A surface crowded with acidic side chains poses a chemical problem: a binder must make up for the water it strips from them while also fitting the aromatic and basic residues nearby. The site studied here, on the bacterial divalent-cation tolerance protein CutA, was such a surface, and the binder was a nanobody.

Target sequence: MADAVLVLTTVADDEHAERLPRLLIEERLAACVNVYPSMISIYHWKGRIERDAERQVVIKTTRARLEKLERRLKESHPYELPEFLVLNTDGGSDAYLNWVDEETR

Starting nanobody: QVQLVESGGGLVQAGGSLRLSCAASGIIDEINWEGWYRQAPGKERELVAGINVKYGTTYYADSVKGRFTISRDNAKNTVYLQMNSLKPEDTAVYYCAAIIGRSRGNSYWGQGTQVTVSS

The predicted pose of the binder on its target:
Amino acid sequence: MADAVLVLTTVADDEHAERLPRLLIEERLAACVNVYPSMISIYHWKGRIERDAERQVVIKTTRARLEKLERRLKESHPYELPEFLVLNTDGGSDAYLNWVDEETR
Amino acid sequence: QVQLVESGGGLVQAGGSLRLSCAASGIIDEINWEGWYRQAPGKERELVAGINVKYGTTYYADSVKGRFTISRDNAKNTVYLQMNSLKPEDTAVYYCAAIIGRSRGNSYWGQGTQVTVSS
């Protein structure tokens, strides 16, 4: 029942913010992909502190899809090291969880 | 830095073919993704085709699937767009873009090459 998961990834504030979510939906790797408004990201990379405009992406999917989702994102994401963080769910409404399952088949 | 130089644009009749080239120079070992974009007058720039450098995975906009092919010659650091069965609506300035991947990417753009498809 509670096998829905959230996957976090990040994109630049550019056309990939629509391209990647659409690809995931079309291939039924996600039931829904939320793309949040532009944000600043501050981080260390290769000895420097970087500051970029990015958008947080939340992918609603099932545990059964995770392996294929990760592979597809790695292959299609323009970043060298794309974010891929999995958050478990402790549950949800039956109707919503069923919908997530149906759309990721 | 990365410099991108497009070539191969021109005037062609509907149904014809063109091959665009984008040669990359500079710190090219860090290019992770390359794409072809186009912009027609009065329209927003759109991604037409893309390629992941490491995996070779390709992407195509629906409007060009089956007609356009993106490829990359890694030895020459050059990406190509083979455009077949051209239509007047393919008329646009075509731009090459590259993303230099660390954990986040920086986009670099060429100056563009004009493609004009006549009826």

All structures and outcomes came from computational prediction, and none was measured. Numbering is sequential along each chain and follows no antibody scheme; all replacements were in the binder.

## Variant 1

With glycine 101 to leucine in CDR3, predicted binding dropped. Gly101 had only grazed target Glu80, and the variant could not be placed reliably. The loop may have needed glycine's small size or flexibility.

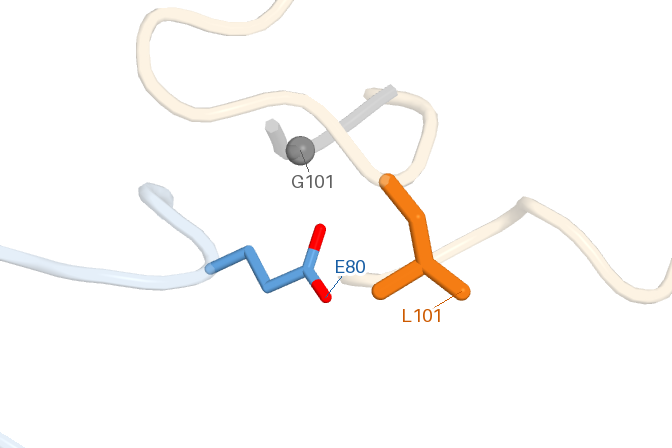
Glycine 101 to leucine near target Glu80, with the old residue gray, the new orange and the target blue. Throughout, dashed lines are the polar contacts of just the one model drawn; the text follows the consensus of the predictions, so the two can differ.

## Variant 2

With tyrosine 55 to leucine in CDR2 and serine 107 to proline in CDR3, the modelled hold was far weaker. Tyr55 had rested against target Lys74 and Glu75, whereas Ser107 had no stable partner. No dependable pose emerged, and either the lost ring or proline's rigidity could have been responsible.

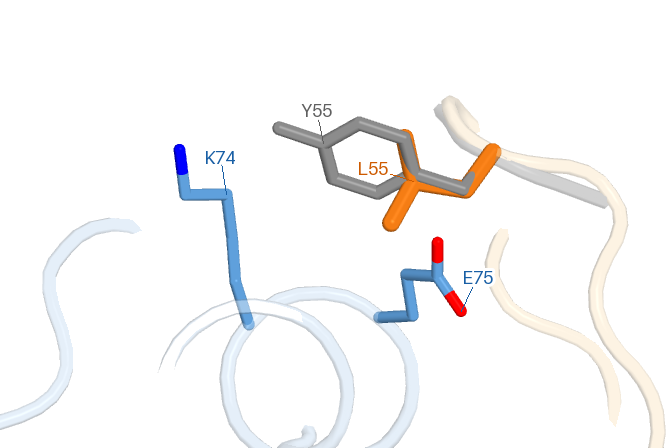
Tyrosine 55 to leucine, overlaid on the earlier pose, with target Lys74 and Glu75.

## Variant 3

Asparagine 32 to alanine in CDR1, tyrosine 55 to arginine and serine 107 to aspartate made predicted binding deteriorate sharply. The side chains that had met target Glu80 (Asn32) and Lys74 and Glu75 (Tyr55) were both gone, but the complex was too uncertain to interpret.

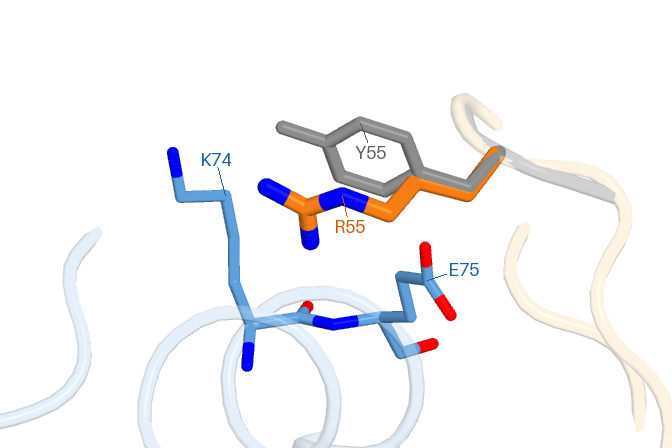
Tyrosine 55 to arginine, overlaid on the earlier pose, with target Lys74 and Glu75.

## Variant 4

Given threonine 57 to serine in CDR2, computed binding stayed about level. Both residues lay against target Glu75, suggesting that threonine's methyl group added little. The starting design remained the current lead.

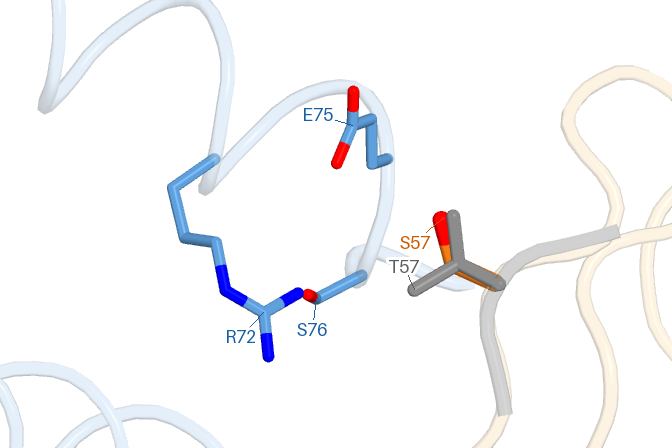
Threonine 57 to serine beside target Arg72, Glu75 and Ser76.

## Variant 5

With serine 103 to glycine and glycine 105 to serine in CDR3, the predicted hold was stronger. Ser103 had scarcely reached target Tyr79, whereas Gly103 hydrogen-bonded to it through the backbone, perhaps helped by greater flexibility. Ser105 added contact with target Asp14. Their contributions were not separated, and both were carried forward.

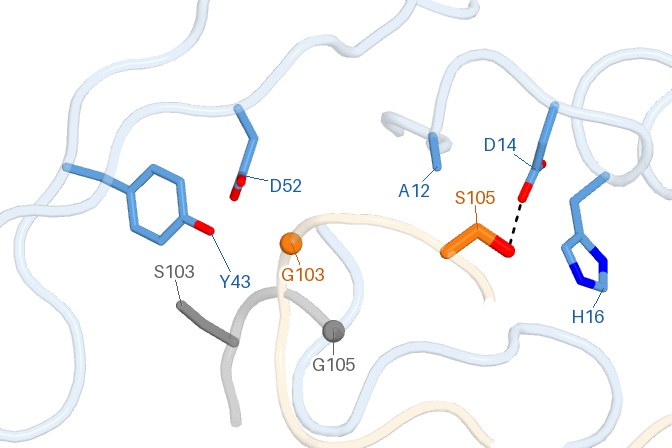
Serine 103 to glycine and glycine 105 to serine near target Asp14, Tyr43 and Asp52, with the old binder overlaid on the new pose.

## Variant 6

Arginine 102 to lysine and glycine 103 to aspartate, both in CDR3, worsened predicted binding. Arg102 had lain against target Tyr43 and Tyr79 and formed a salt bridge with Glu54; Lys102 met target Trp45 instead. Asp103 lost the bond to Tyr79 and approached target Glu50, a probable repulsion. Binder Arg104 gained contact with Tyr43, but the current lead's backbone hydrogen bond between Gly101 and target Glu80 disappeared.

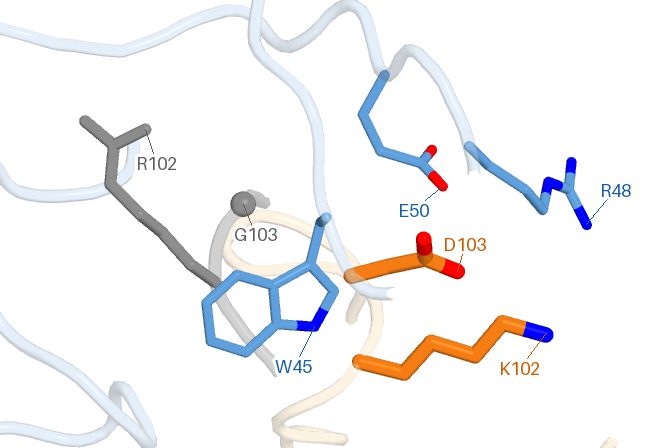
Arginine 102 to lysine and glycine 103 to aspartate near target Trp45 and Glu50, with the old binder overlaid on the new pose.

## Variant 7

Modelled binding dropped steeply with asparagine 32 to isoleucine, tyrosine 59 to phenylalanine in CDR2 and glycine 101 to alanine. Tyr59 had touched target Arg19, while Asn32 and the Gly101 backbone had engaged target Glu80. Disruption around Glu80 was plausible, but no trustworthy pose was available to confirm it.

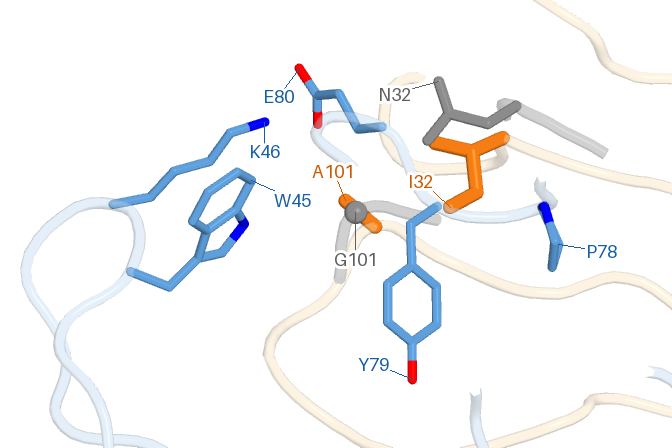
Asparagine 32 to isoleucine and glycine 101 to alanine near target Pro78, Tyr79 and Glu80.

## Variant 8

With threonine 57 to asparagine and arginine 102 to proline, the computed hold was weaker. Pro102 contacted target Tyr43 and Trp45 but lacked arginine's links to Tyr79 and Glu54, and binder Gly101 again lost its backbone bond. New hydrogen bonds from Asn57 to target Glu75 and from binder Asn32 to the Tyr79 backbone apparently did not compensate.

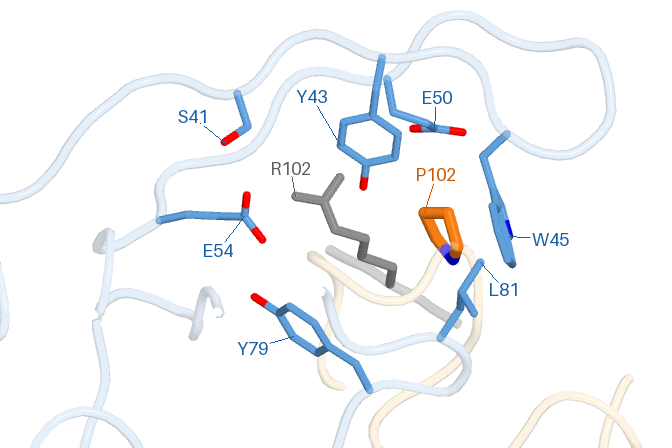
Arginine 102 to proline among target Tyr43, Trp45, Glu54 and Tyr79.

## Variant 9

Threonine 57 to tyrosine and, in CDR3, arginine 104 to tyrosine left predicted binding roughly steady. Tyr57 spread across target Leu23, Arg72, Glu75 and Ser76, while position 104 exchanged a marginal contact with target Asp52 for Ala12 and Asp14. Binder Trp33 reached target Ser76, and binder Arg45 paired with target Glu15. The contacts did not explain the absence of a gain, and neither replacement was kept.

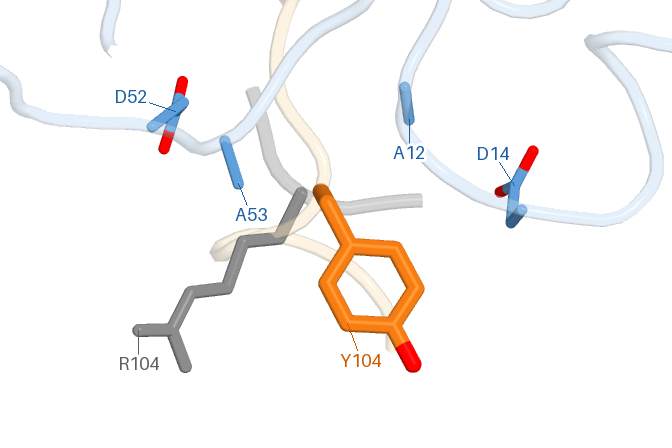
Arginine 104 to tyrosine near target Ala12, Asp14 and Asp52.

## Variant 10

Predicted binding rose with glutamate 34 to methionine in CDR1, together with isoleucine 99 to glutamate and arginine 104 to isoleucine in CDR3. Position 99 traded packing against target Pro78 for a hydrogen bond to His16, despite the like charge of nearby target Asp14. The Ile104 backbone bonded to target Asp52, which arginine had only brushed, and binder Arg45 formed a salt bridge with target Glu15. Position 34 had no consistent contact before or after. All three entered the current lead, with their individual effects unresolved.

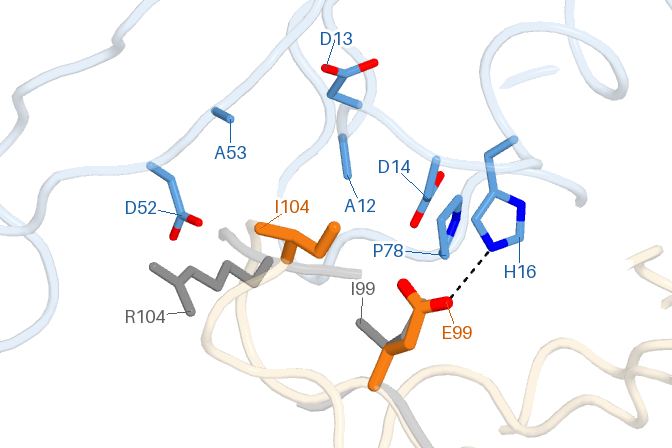
Arginine 104 to isoleucine and isoleucine 99 to glutamate near target Asp14, His16, Asp52 and Pro78.

## Variant 11

In the serine 107 to lysine variant, the modelled hold was stronger. Where serine had lacked a partner, the longer, positively charged lysine formed salt bridges with target Asp14 and Glu15, and binder Ile104 also settled against Asp14. Charge complementarity was the likely benefit, and Lys107 was retained.

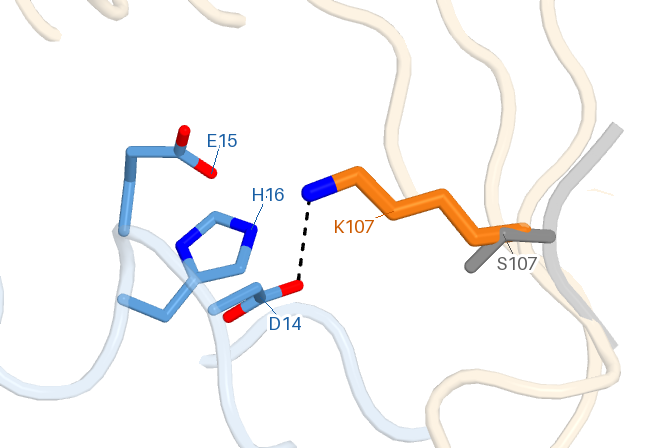
Serine 107 to lysine beside target Asp14, Glu15 and His16.

## Variant 12

Arginine 102 to lysine, isoleucine 104 to lysine and serine 105 to aspartate reduced predicted binding relative to the current lead. This time Lys102 preserved arginine's contacts. However, Lys104 lost the contact with target Asp14 and the backbone bond to Asp52, and Asp105 lost the hydrogen bonds that Ser105 had by then formed with Asp52. Detachment of this stretch, perhaps through repulsion between the aspartates, seemed the likelier cause.

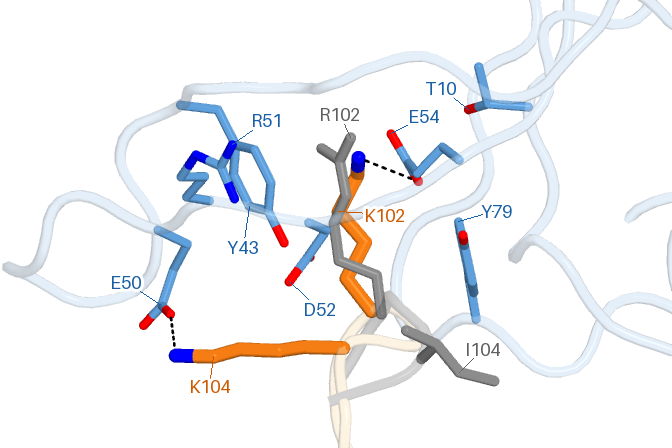
Arginine 102 to lysine and isoleucine 104 to lysine near target Tyr43, Asp52, Glu54 and Tyr79.

## Variant 13

Computed binding fell sharply with threonine 57 to serine, arginine 102 to serine and isoleucine 104 to phenylalanine. Ser102 met target Trp45 in place of Tyr43, Tyr79 and Glu54. Phe104 lay against target Asp52, Glu54 and Tyr79 without the former backbone bond, and binder Asn32 and Gly103 both lost their links to Tyr79. Ser57 still touched target Glu75 and had been neutral alone, which implicated the CDR3 replacements.

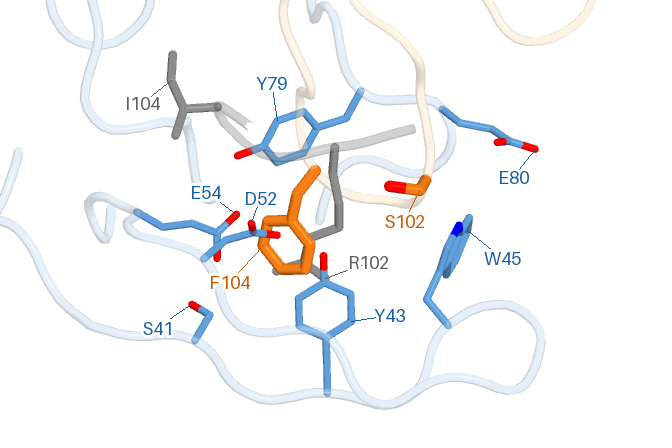
Isoleucine 104 to phenylalanine and arginine 102 to serine near target Trp45, Asp52, Glu54 and Tyr79, with the old binder overlaid on the new pose.

## Variant 14

In the threonine 57 to lysine variant, the predicted hold was essentially unchanged. Lysine kept the contact with target Glu75 but approached the like-charged Arg72, while binder Asp62 no longer sat near target Glu26. These electrostatic changes may have been minor or may have cancelled. Thr57 was kept.

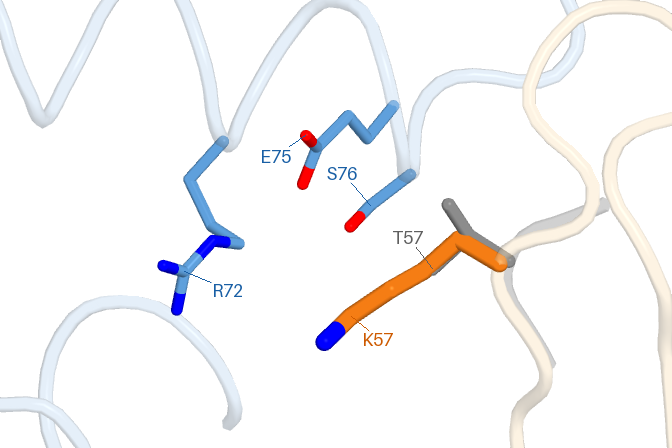
Threonine 57 to lysine beside target Arg72, Glu75 and Ser76.

## Variant 15

Asparagine 32 to aspartate, tyrosine 55 to glutamate and arginine 102 to serine made modelled binding far worse. Acids replaced the neighbours of target Glu80 and Glu75, and target Glu54 was deprived of its positive partner. Charge mismatch was a reasonable inference, although the binder's placement was unresolved.

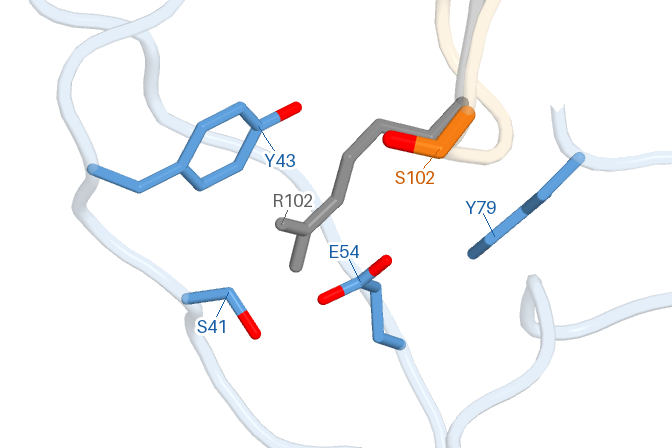
Arginine 102 to serine, overlaid on the earlier pose, with target Tyr43, Glu54 and Tyr79.

## Variant 16

Given tyrosine 59 to phenylalanine alone, predicted binding stayed about level, and the replacement was not adopted. Either ring rested against target Arg19, so the hydroxyl appeared dispensable. This pointed to position 32 or 101 as the source of the loss in variant 7.

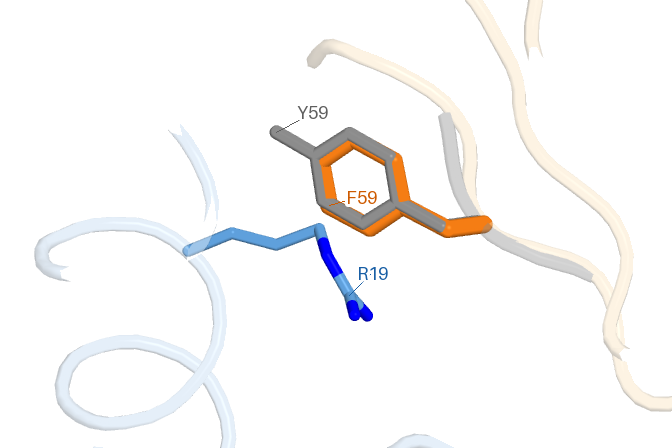
Tyrosine 59 to phenylalanine beside target Arg19.

## The resulting design

Variant 11 was the best overall and was predicted to bind far better than the starting nanobody. It carried the new residues Met34, Glu99, Gly103, Ile104, Ser105 and Lys107.

Final sequence: QVQLVESGGGLVQAGGSLRLSCAASGIIDEINWMGWYRQAPGKERELVAGINVKYGTTYYADSVKGRFTISRDNAKNTVYLQMNSLKPEDTAVYYCAAEIGRGISNKYWGQGTQVTVSS

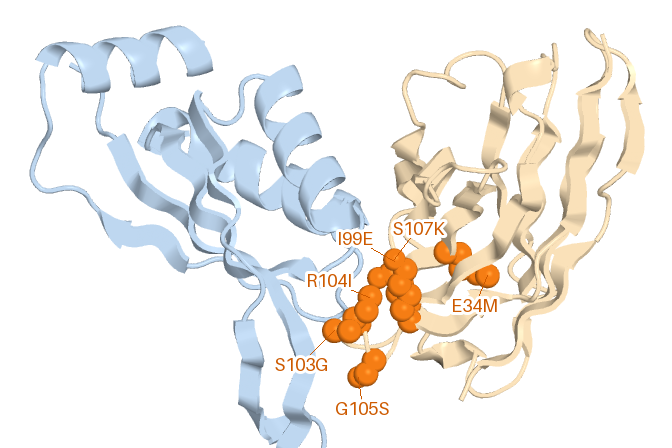
The final complex, with the target pale blue, the binder pale orange and side chains that differ from the start as orange spheres.

The predictions favored positive charge at specific CDR3 positions: Lys107 beside target Asp14 and Glu15, and a long basic side chain at 102 lying along target Tyr43 and Tyr79 to reach Glu54. They also favored glycines at 101 and 103, whose backbones bonded to target Glu80 and Tyr79, and Ile104 with a small, polar Ser105 holding target Asp52. Binder Glu99 bonded to target His16. Except at positions 101 and 107, this evidence came from combined replacements.

Outside CDR3, the favored design kept a neutral, polar Asn32 by target Tyr79 and Glu80, and an aromatic Tyr55 against target Lys74 and Glu75. Either ring tested at 59 suited target Arg19, and position 57 was tolerant. Binder Trp33, Tyr37, Leu47 and Asn52 also made contacts but were never varied. The predictions argued against bulk at 101, and against combinations that removed the ring at 55, put serine or proline at 102, or placed acids at 32, 55, 103 or 105 near the target's carboxylates.